The starting design is a 77-residue helical minibinder that lies against a 3'-5' exonuclease from Salmonella enterica.

Target sequence: MTSSRVYLDTESTGLSPADDALLEIAITDDSGTPLLNTLICPPETFTAWPAAQAVHGITPAMVRDAPTLYALAPAIRAAVKDQDVIIYNAEFDAGFLGDLLAGAQSVQCWYAGLGPPRRRMVRVARRLVSAAP

Starting binder: MSMSKEEARELGERIMRVVNEGTFEERKEMLKELVKNPVFEDRRKGIEKVLEEFKDDDTAPQFLLMNLGKRALRLAQ

Backbone model:
């Protein structure tokens, strides 16, 4: 079975790539088969995230022995290489992953649709990304 | 009444628009709406917790709405 798409999702300490860290990543193929599904140990400066924990339930203890993002980078790059990467709301996840997604064929936001997007939806997504810095 | 896949997709898109484009107050108002929606009954206590315990945390409503929006989009698949 050949898949042209993978679905990527993350959990984090918060929504700012500059101030927050990833805590979990899942990458699955079109059949729903996991290519990667792991907790992530964040940098040592991240000792607690009470608001995010109330939402996703990931505690500091749960991630203590997990691999770091640096250690996971080769697996992430391999899973997205030459794939159309589908993310529910790409504005946030893509900011955390940065060049780890560079080998993907495309990075697509599921929220904005997969076909030719309406100009307003595309402009909104591009405007938000452009305004980030 | 059960939610169709198209209704779930439209809900998820509406939620995500508020996540990306809304103000803190707009996000809180959407959570007050969603807590009453039967689709999120299993999440009602979590929504109430964010509205009450994290009311001064500017990011908690946005984070929860992201989670609920993903859930709605998954129902549309």

All structures and binding outcomes here come from computational prediction, not from measurement.

The binder makes contact mainly through helices 1 and 4. On helix 1, Glu13, Met16 and Arg17 rest against the target's Tyr111, and Asn20 hydrogen-bonds to the target's Asn89. On helix 4, Phe63 nestles among target residues including Gly14, Leu15, Ala52 and Val55, while Lys70 pairs with the target's Asp9. Farther along, the binder's Leu73, Arg74 and Gln77 meet the target's Tyr88. Each step edits the running best, which begins as this design.

## Step 1: Q62M and L73F

Are Q62M and L73F bad news for binding? Yes, predicted binding suffers. On helix 4, Met62 touches the target's Leu15 just as glutamine did. Phe73 keeps leucine's contacts with the target's Tyr88 and Trp110 but loses Tyr111. Helix 1 gains contacts with Tyr88, yet the binder's Asn20 loses its hydrogen bond to Asn89. The rigid ring may fit less well than leucine, though the two edits cannot be separated.

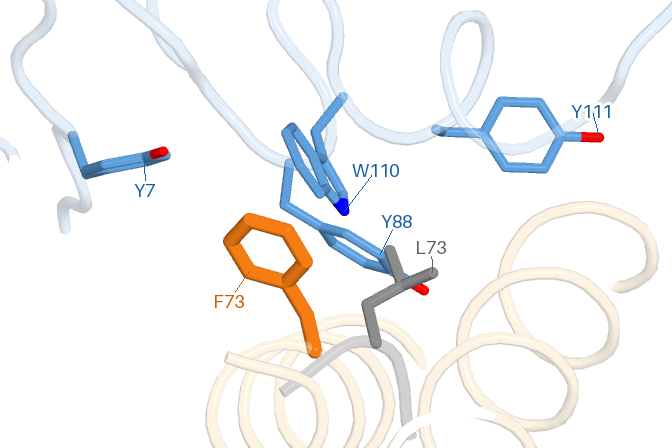
L73F beside target Tyr88, Trp110 and Tyr111, with the old side chain gray, the new one orange and target residues blue. Dashes in these pictures mark polar contacts in a single prediction; the description keeps to bonds found in a majority of the models.

## Step 2: E13F and E21T

Is a variant with E13F and E21T likely to gain or lose affinity? It is predicted to lose it. Both edits lie on helix 1. Phe13 leans on the target's Tyr111 as glutamate did, and Thr21 gives up a faint contact with that ring. Such small contact changes do not explain the drop.

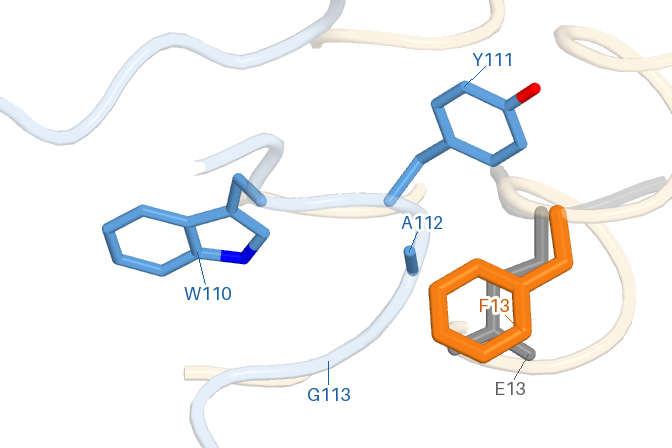
E13F near target Trp110 and Tyr111.

## Step 3: E21Y and V50E

Should E21Y with V50E count as a downgrade from the running best? Yes, a large predicted downgrade. The binder's Glu21 only grazed the target's Tyr111, and Val50, on helix 3, only grazed the target's Val55. The variant has no reliable placement on the target. A charge replacing valine might disturb the binder's own packing, but that is conjecture.

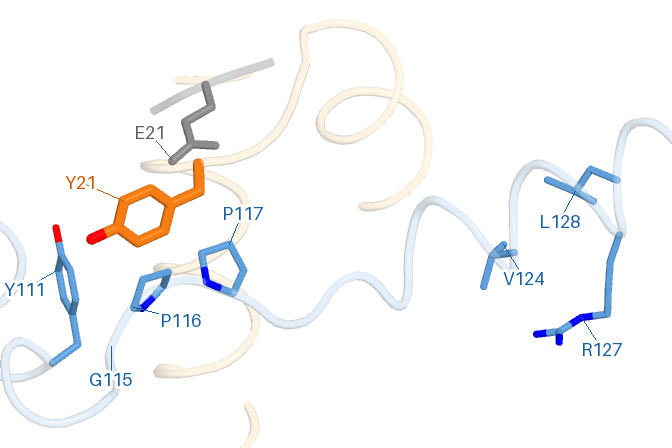
E21Y with target Tyr111, Pro116 and Leu128.

## Step 4: R17Y and K70Q

Do R17Y and K70Q spell trouble for binding? Yes, predicted binding falls sharply. Tyr17 fails to keep arginine's contact with the target's Tyr111. Gln70 still touches the target's Tyr88, but lysine's salt bridge to Asp9 and hydrogen bond to the Thr10 backbone are gone. Losing a positive charge beside an acidic residue plausibly contributes, despite a new hydrogen bond from the binder's Asn67 to the target's Glu11.

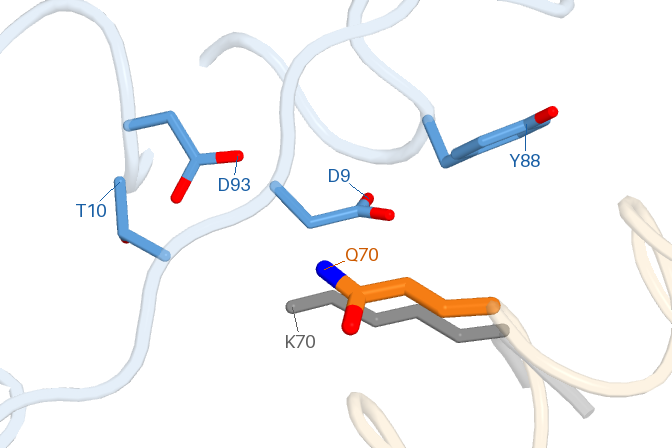
K70Q beside target Asp9, Thr10 and Tyr88.

## Step 5: F63S

Would F63S raise or lower affinity? The prediction is that it lowers it. Phenylalanine filled the hollow around the target's Gly14, Leu15, Ala52 and Val55. In the variant the binder shifts, and Ser63 instead touches the target's Thr28 and hydrogen-bonds to Tyr88. A small polar side chain probably cannot anchor helix 4 in that largely nonpolar hollow.

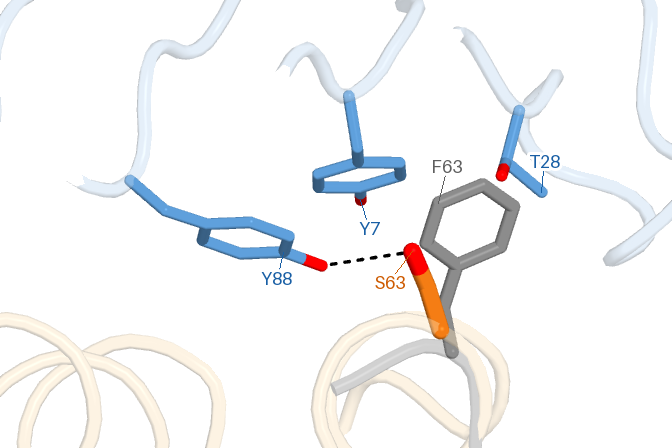
F63S near target Thr28 and Tyr88, with the old binder laid onto the new pose.

## Step 6: N20V and K70Y

Is the variant with N20V and K70Y a downgrade? Yes, and the predicted loss is large. Valine cannot make Asn20's side-chain hydrogen bond to the target's Asn89, and tyrosine cannot make Lys70's salt bridge to the target's Asp9. No dependable pose emerges, perhaps because both contacting helices lose a polar tether at once.

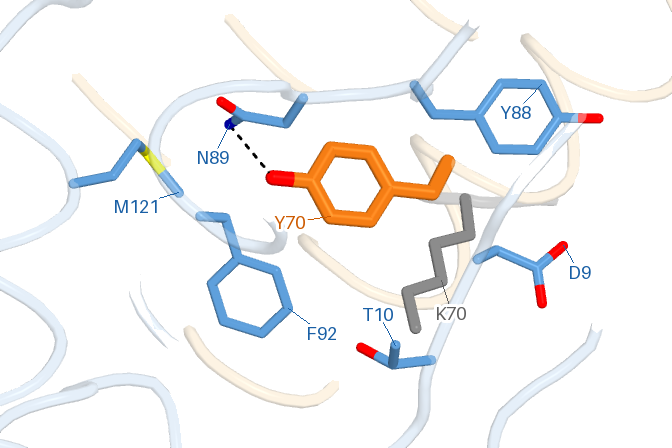
K70Y with target Asp9, Thr10 and Tyr88.

## Step 7: F54L and F63I

Are F54L and F63I bad news for binding? No, the prediction is about neutral. The binder's loop residue Phe54 rested on the target's Pro50, Ala51 and Ala54, whereas Leu54 finds no lasting partner. Ile63 leaves phenylalanine's hollow for a surface including the target's Tyr7, Ile27 and Tyr88. Since the binder sits differently, the tie does not show that these side chains suit the original sites. The running best is unchanged.

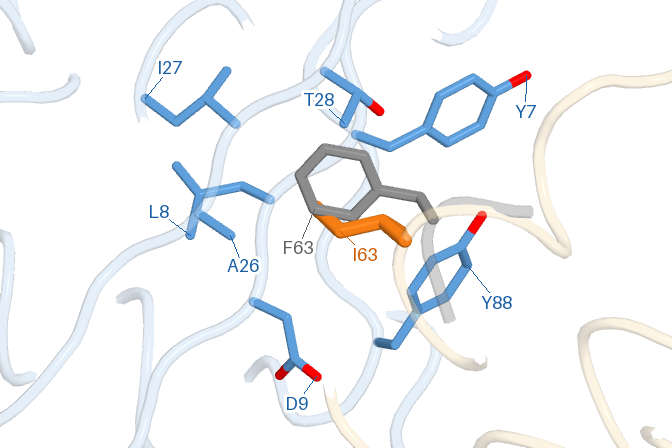
F63I near target Tyr7, Ile27 and Tyr88, with the old binder laid onto the new pose.

## Step 8: N67Q and K70I

Should N67Q with K70I gain or lose affinity? A loss is expected. The binder adopts a different pose, with residue 67 of helix 4 moving from the target's Val55 to Asp9. Ile70 merely brushes the target's Asn37, making none of lysine's polar contacts. The missing charge is again a plausible cause, though it is not tested alone.

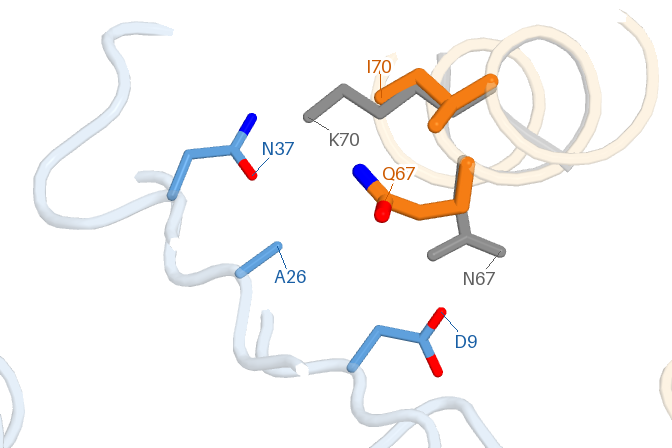
K70I and N67Q near target Asp9 and Asn37, with the old binder laid onto the new pose.

## Step 9: E13F

Is E13F by itself a downgrade from the running best? Yes, it is a predicted downgrade. Glutamate touched the target's Tyr111, and phenylalanine reaches Trp110 as well, so the contacts offer no clear reason for the loss. The result does suggest that E13F could account for step 2 without E21T.

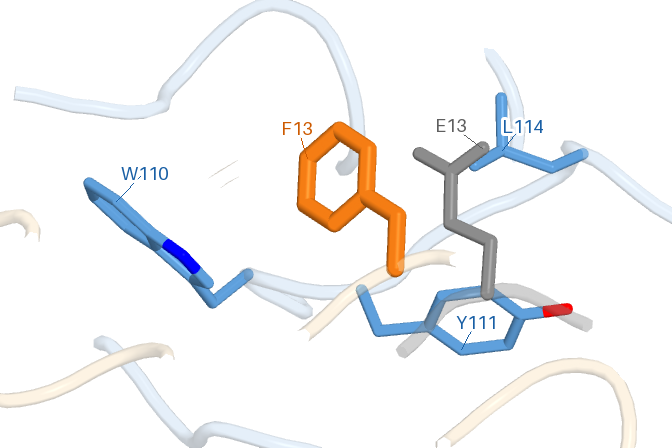
E13F beside target Trp110, Tyr111 and Leu114.

## Step 10: N20D

Does N20D hurt binding? Yes, modelled binding weakens. The binder's residue 20 trades its hydrogen bond with the target's Asn89 for one with Tyr111. Aspartate is similar in size to asparagine, but it is charged and its side chain cannot donate a hydrogen bond. This site seems to prefer the neutral amide.

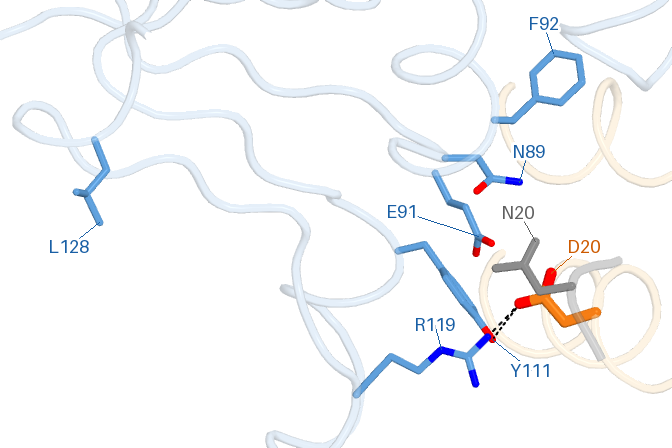
N20D among target Asn89, Glu91 and Tyr111.

## Step 11: E13K and L73Y

Which way does affinity go with E13K and L73Y? It is predicted to fall. Lys13 keeps glutamate's contact with the target's Tyr111. Tyr73 loses that partner but reaches the target's Tyr7 and hydrogen-bonds to the backbone of Leu8 and Ile86. The binder shifts, gaining contacts on helix 1 while Phe54, Phe63 and Met66 each give some up. As in step 1, a ring at 73 may unsettle the wider fit.

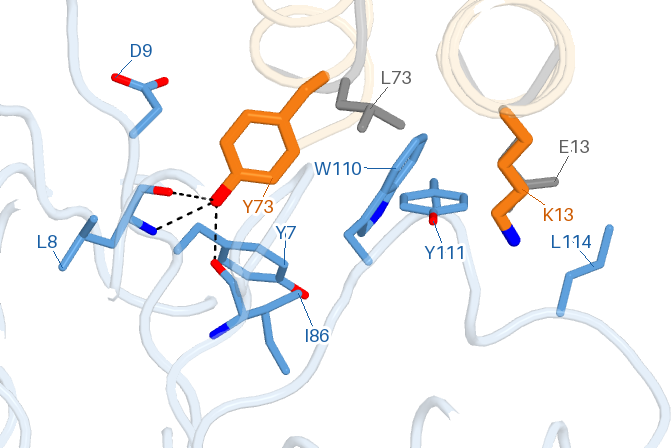
L73Y and E13K near target Leu8, Ile86 and Tyr111, with the old binder laid onto the new pose.

## Step 12: Q77S

Should Q77S be considered a downgrade? No, it is a predicted upgrade. Glutamine, at the binder's C-terminus, hydrogen-bonded to the target's Tyr88, while serine only skims Leu128 and Val129. The contacts do not explain the gain, although a short side chain might let the end of the chain settle more easily. Q77S enters the running best.

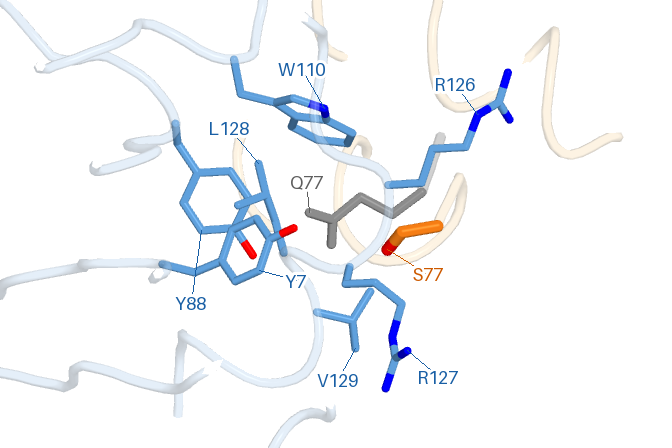
Q77S with target Tyr88, Leu128 and Val129.

## Step 13: F63M and L64M

Are F63M and L64M bad news for binding? No, good news: predicted binding rises. Met63 stays in the hollow, keeping the target's Gly14, Leu15 and Ala52 and adding Ala51, while releasing Ser12, Val55 and His56. Met64 covers Val55 as leucine did. The binder's Lys70 and Arg74 gain salt bridges to the target's Asp93 and Asp9, respectively, though Asn20 loses a hydrogen bond it had formed with Tyr111. Flexible nonpolar side chains may seat helix 4 better. Both edits are carried forward, with the credit undivided.

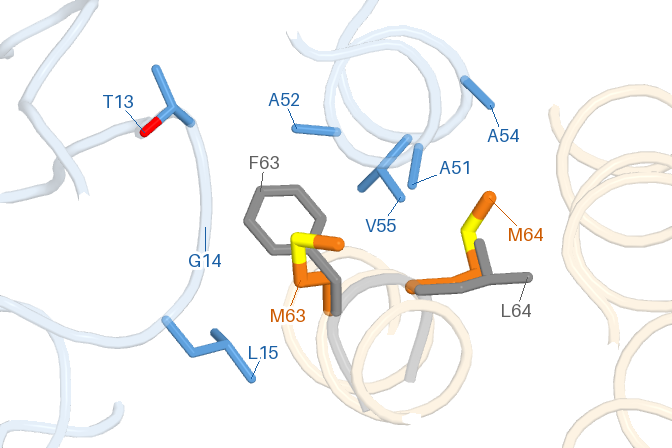
F63M and L64M against target Leu15, Ala51, Ala52 and Val55.

## Step 14: G46A and T59A

Are G46A and T59A likely to add or cost affinity? They are predicted to add it. Before and after, the binder's residue 46 scarcely reaches the target's Ala54, and residue 59 scarcely reaches Leu15. Lys70 even loses its bridge to Asp93, so the contacts do not account for the gain. Alanine favors helices more than glycine or threonine does, and may steady helices 3 and 4. Both edits join the running best.

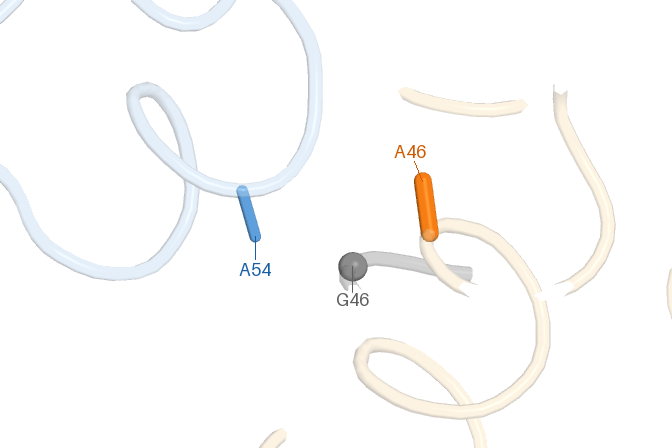
G46A beside target Ala54.

## Step 15: M63A and S77Q

Do M63A and S77Q amount to a downgrade? Yes, a steep one in the prediction. The binder shifts, and Ala63 lies against the target's Tyr7 and Thr28, away from methionine's hollow. Ser77 had grazed the target's Pro116, while the restored glutamine holds no stable contact. Alanine is probably too small an anchor, as serine seemed to be, but undoing the helpful Q77S may also contribute.

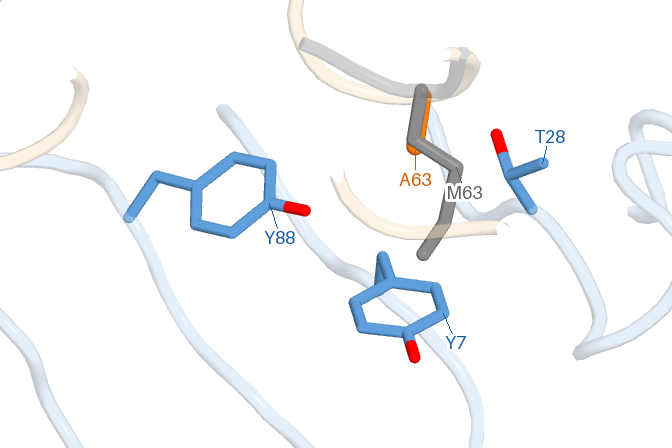
M63A near target Tyr7 and Thr28, with the old binder laid onto the new pose.

## Step 16: E13L and R43V

Are E13L and R43V harmful to binding? No, predicted binding roughly holds. Leu13 sits more fully against the target's Tyr111 than glutamate did. On helix 3, Val43 gives up arginine's hydrogen bond to the target's Val55 backbone and touches Val129 instead. The changes may offset each other, or both may matter little. Neither is kept.

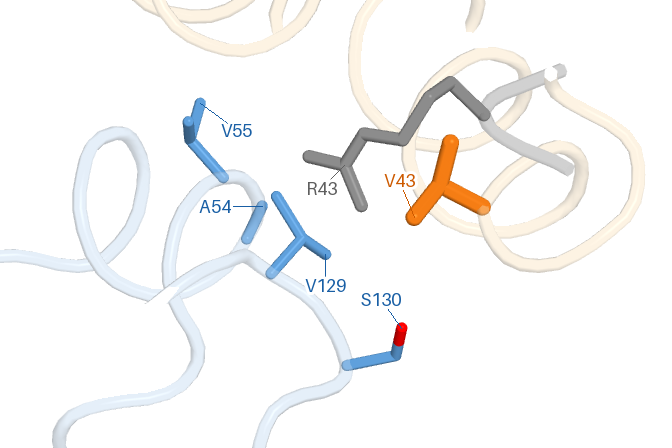
R43V with target Val55 and Val129.

## What this target wants

The best design overall comes from step 14 and carries G46A, T59A, F63M, L64M and Q77S. Its interface is modelled with confidence, and it is predicted to bind far better than the start.

Final binder: MSMSKEEARELGERIMRVVNEGTFEERKEMLKELVKNPVFEDRRKAIEKVLEEFKDDDAAPQMMLMNLGKRALRLAS

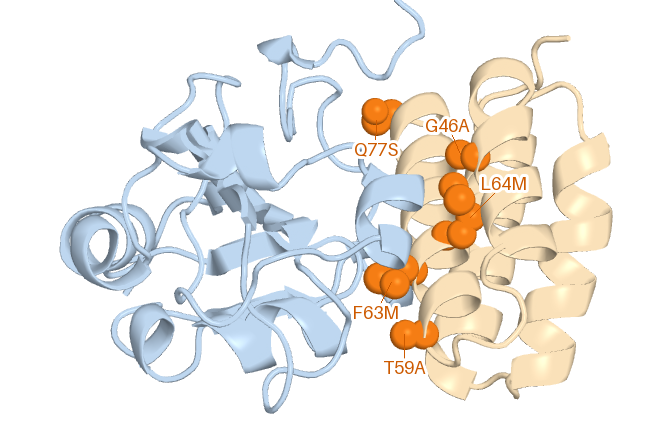
The final complex, with the target pale blue, the binder pale orange and side chains that differ from the start as orange spheres.

The predictions favor a sizeable, unbranched or aromatic nonpolar side chain at binder position 63 to fill the hollow by the target's Leu15 and Ala52. Methionine does best, paired with Met64 on the target's Val55. Variants with serine, alanine or isoleucine at 63 all sit differently. Nonpolar contacts continue from the binder's Phe54 to the target's Pro50 and Ala51, from Val19 and Met66 to Phe92, and from Met16 to Tyr111.

Two polar contacts look worth preserving: the binder's Lys70 with the target's Asp9 and Thr10 backbone, and a neutral Asn20 with the target's Asn89 and Tyr111. Every variant lacking that lysine fares worse, though each carries another edit. At the margins, the predictions favor serine at 77 and the alanine pair at 46 and 59.

They argue against small side chains at 63, aspartate at 20, phenylalanine at 13 and, more tentatively, aromatic rings in place of Leu73. Extra local contacts alone are a poor guide to predicted affinity for this target.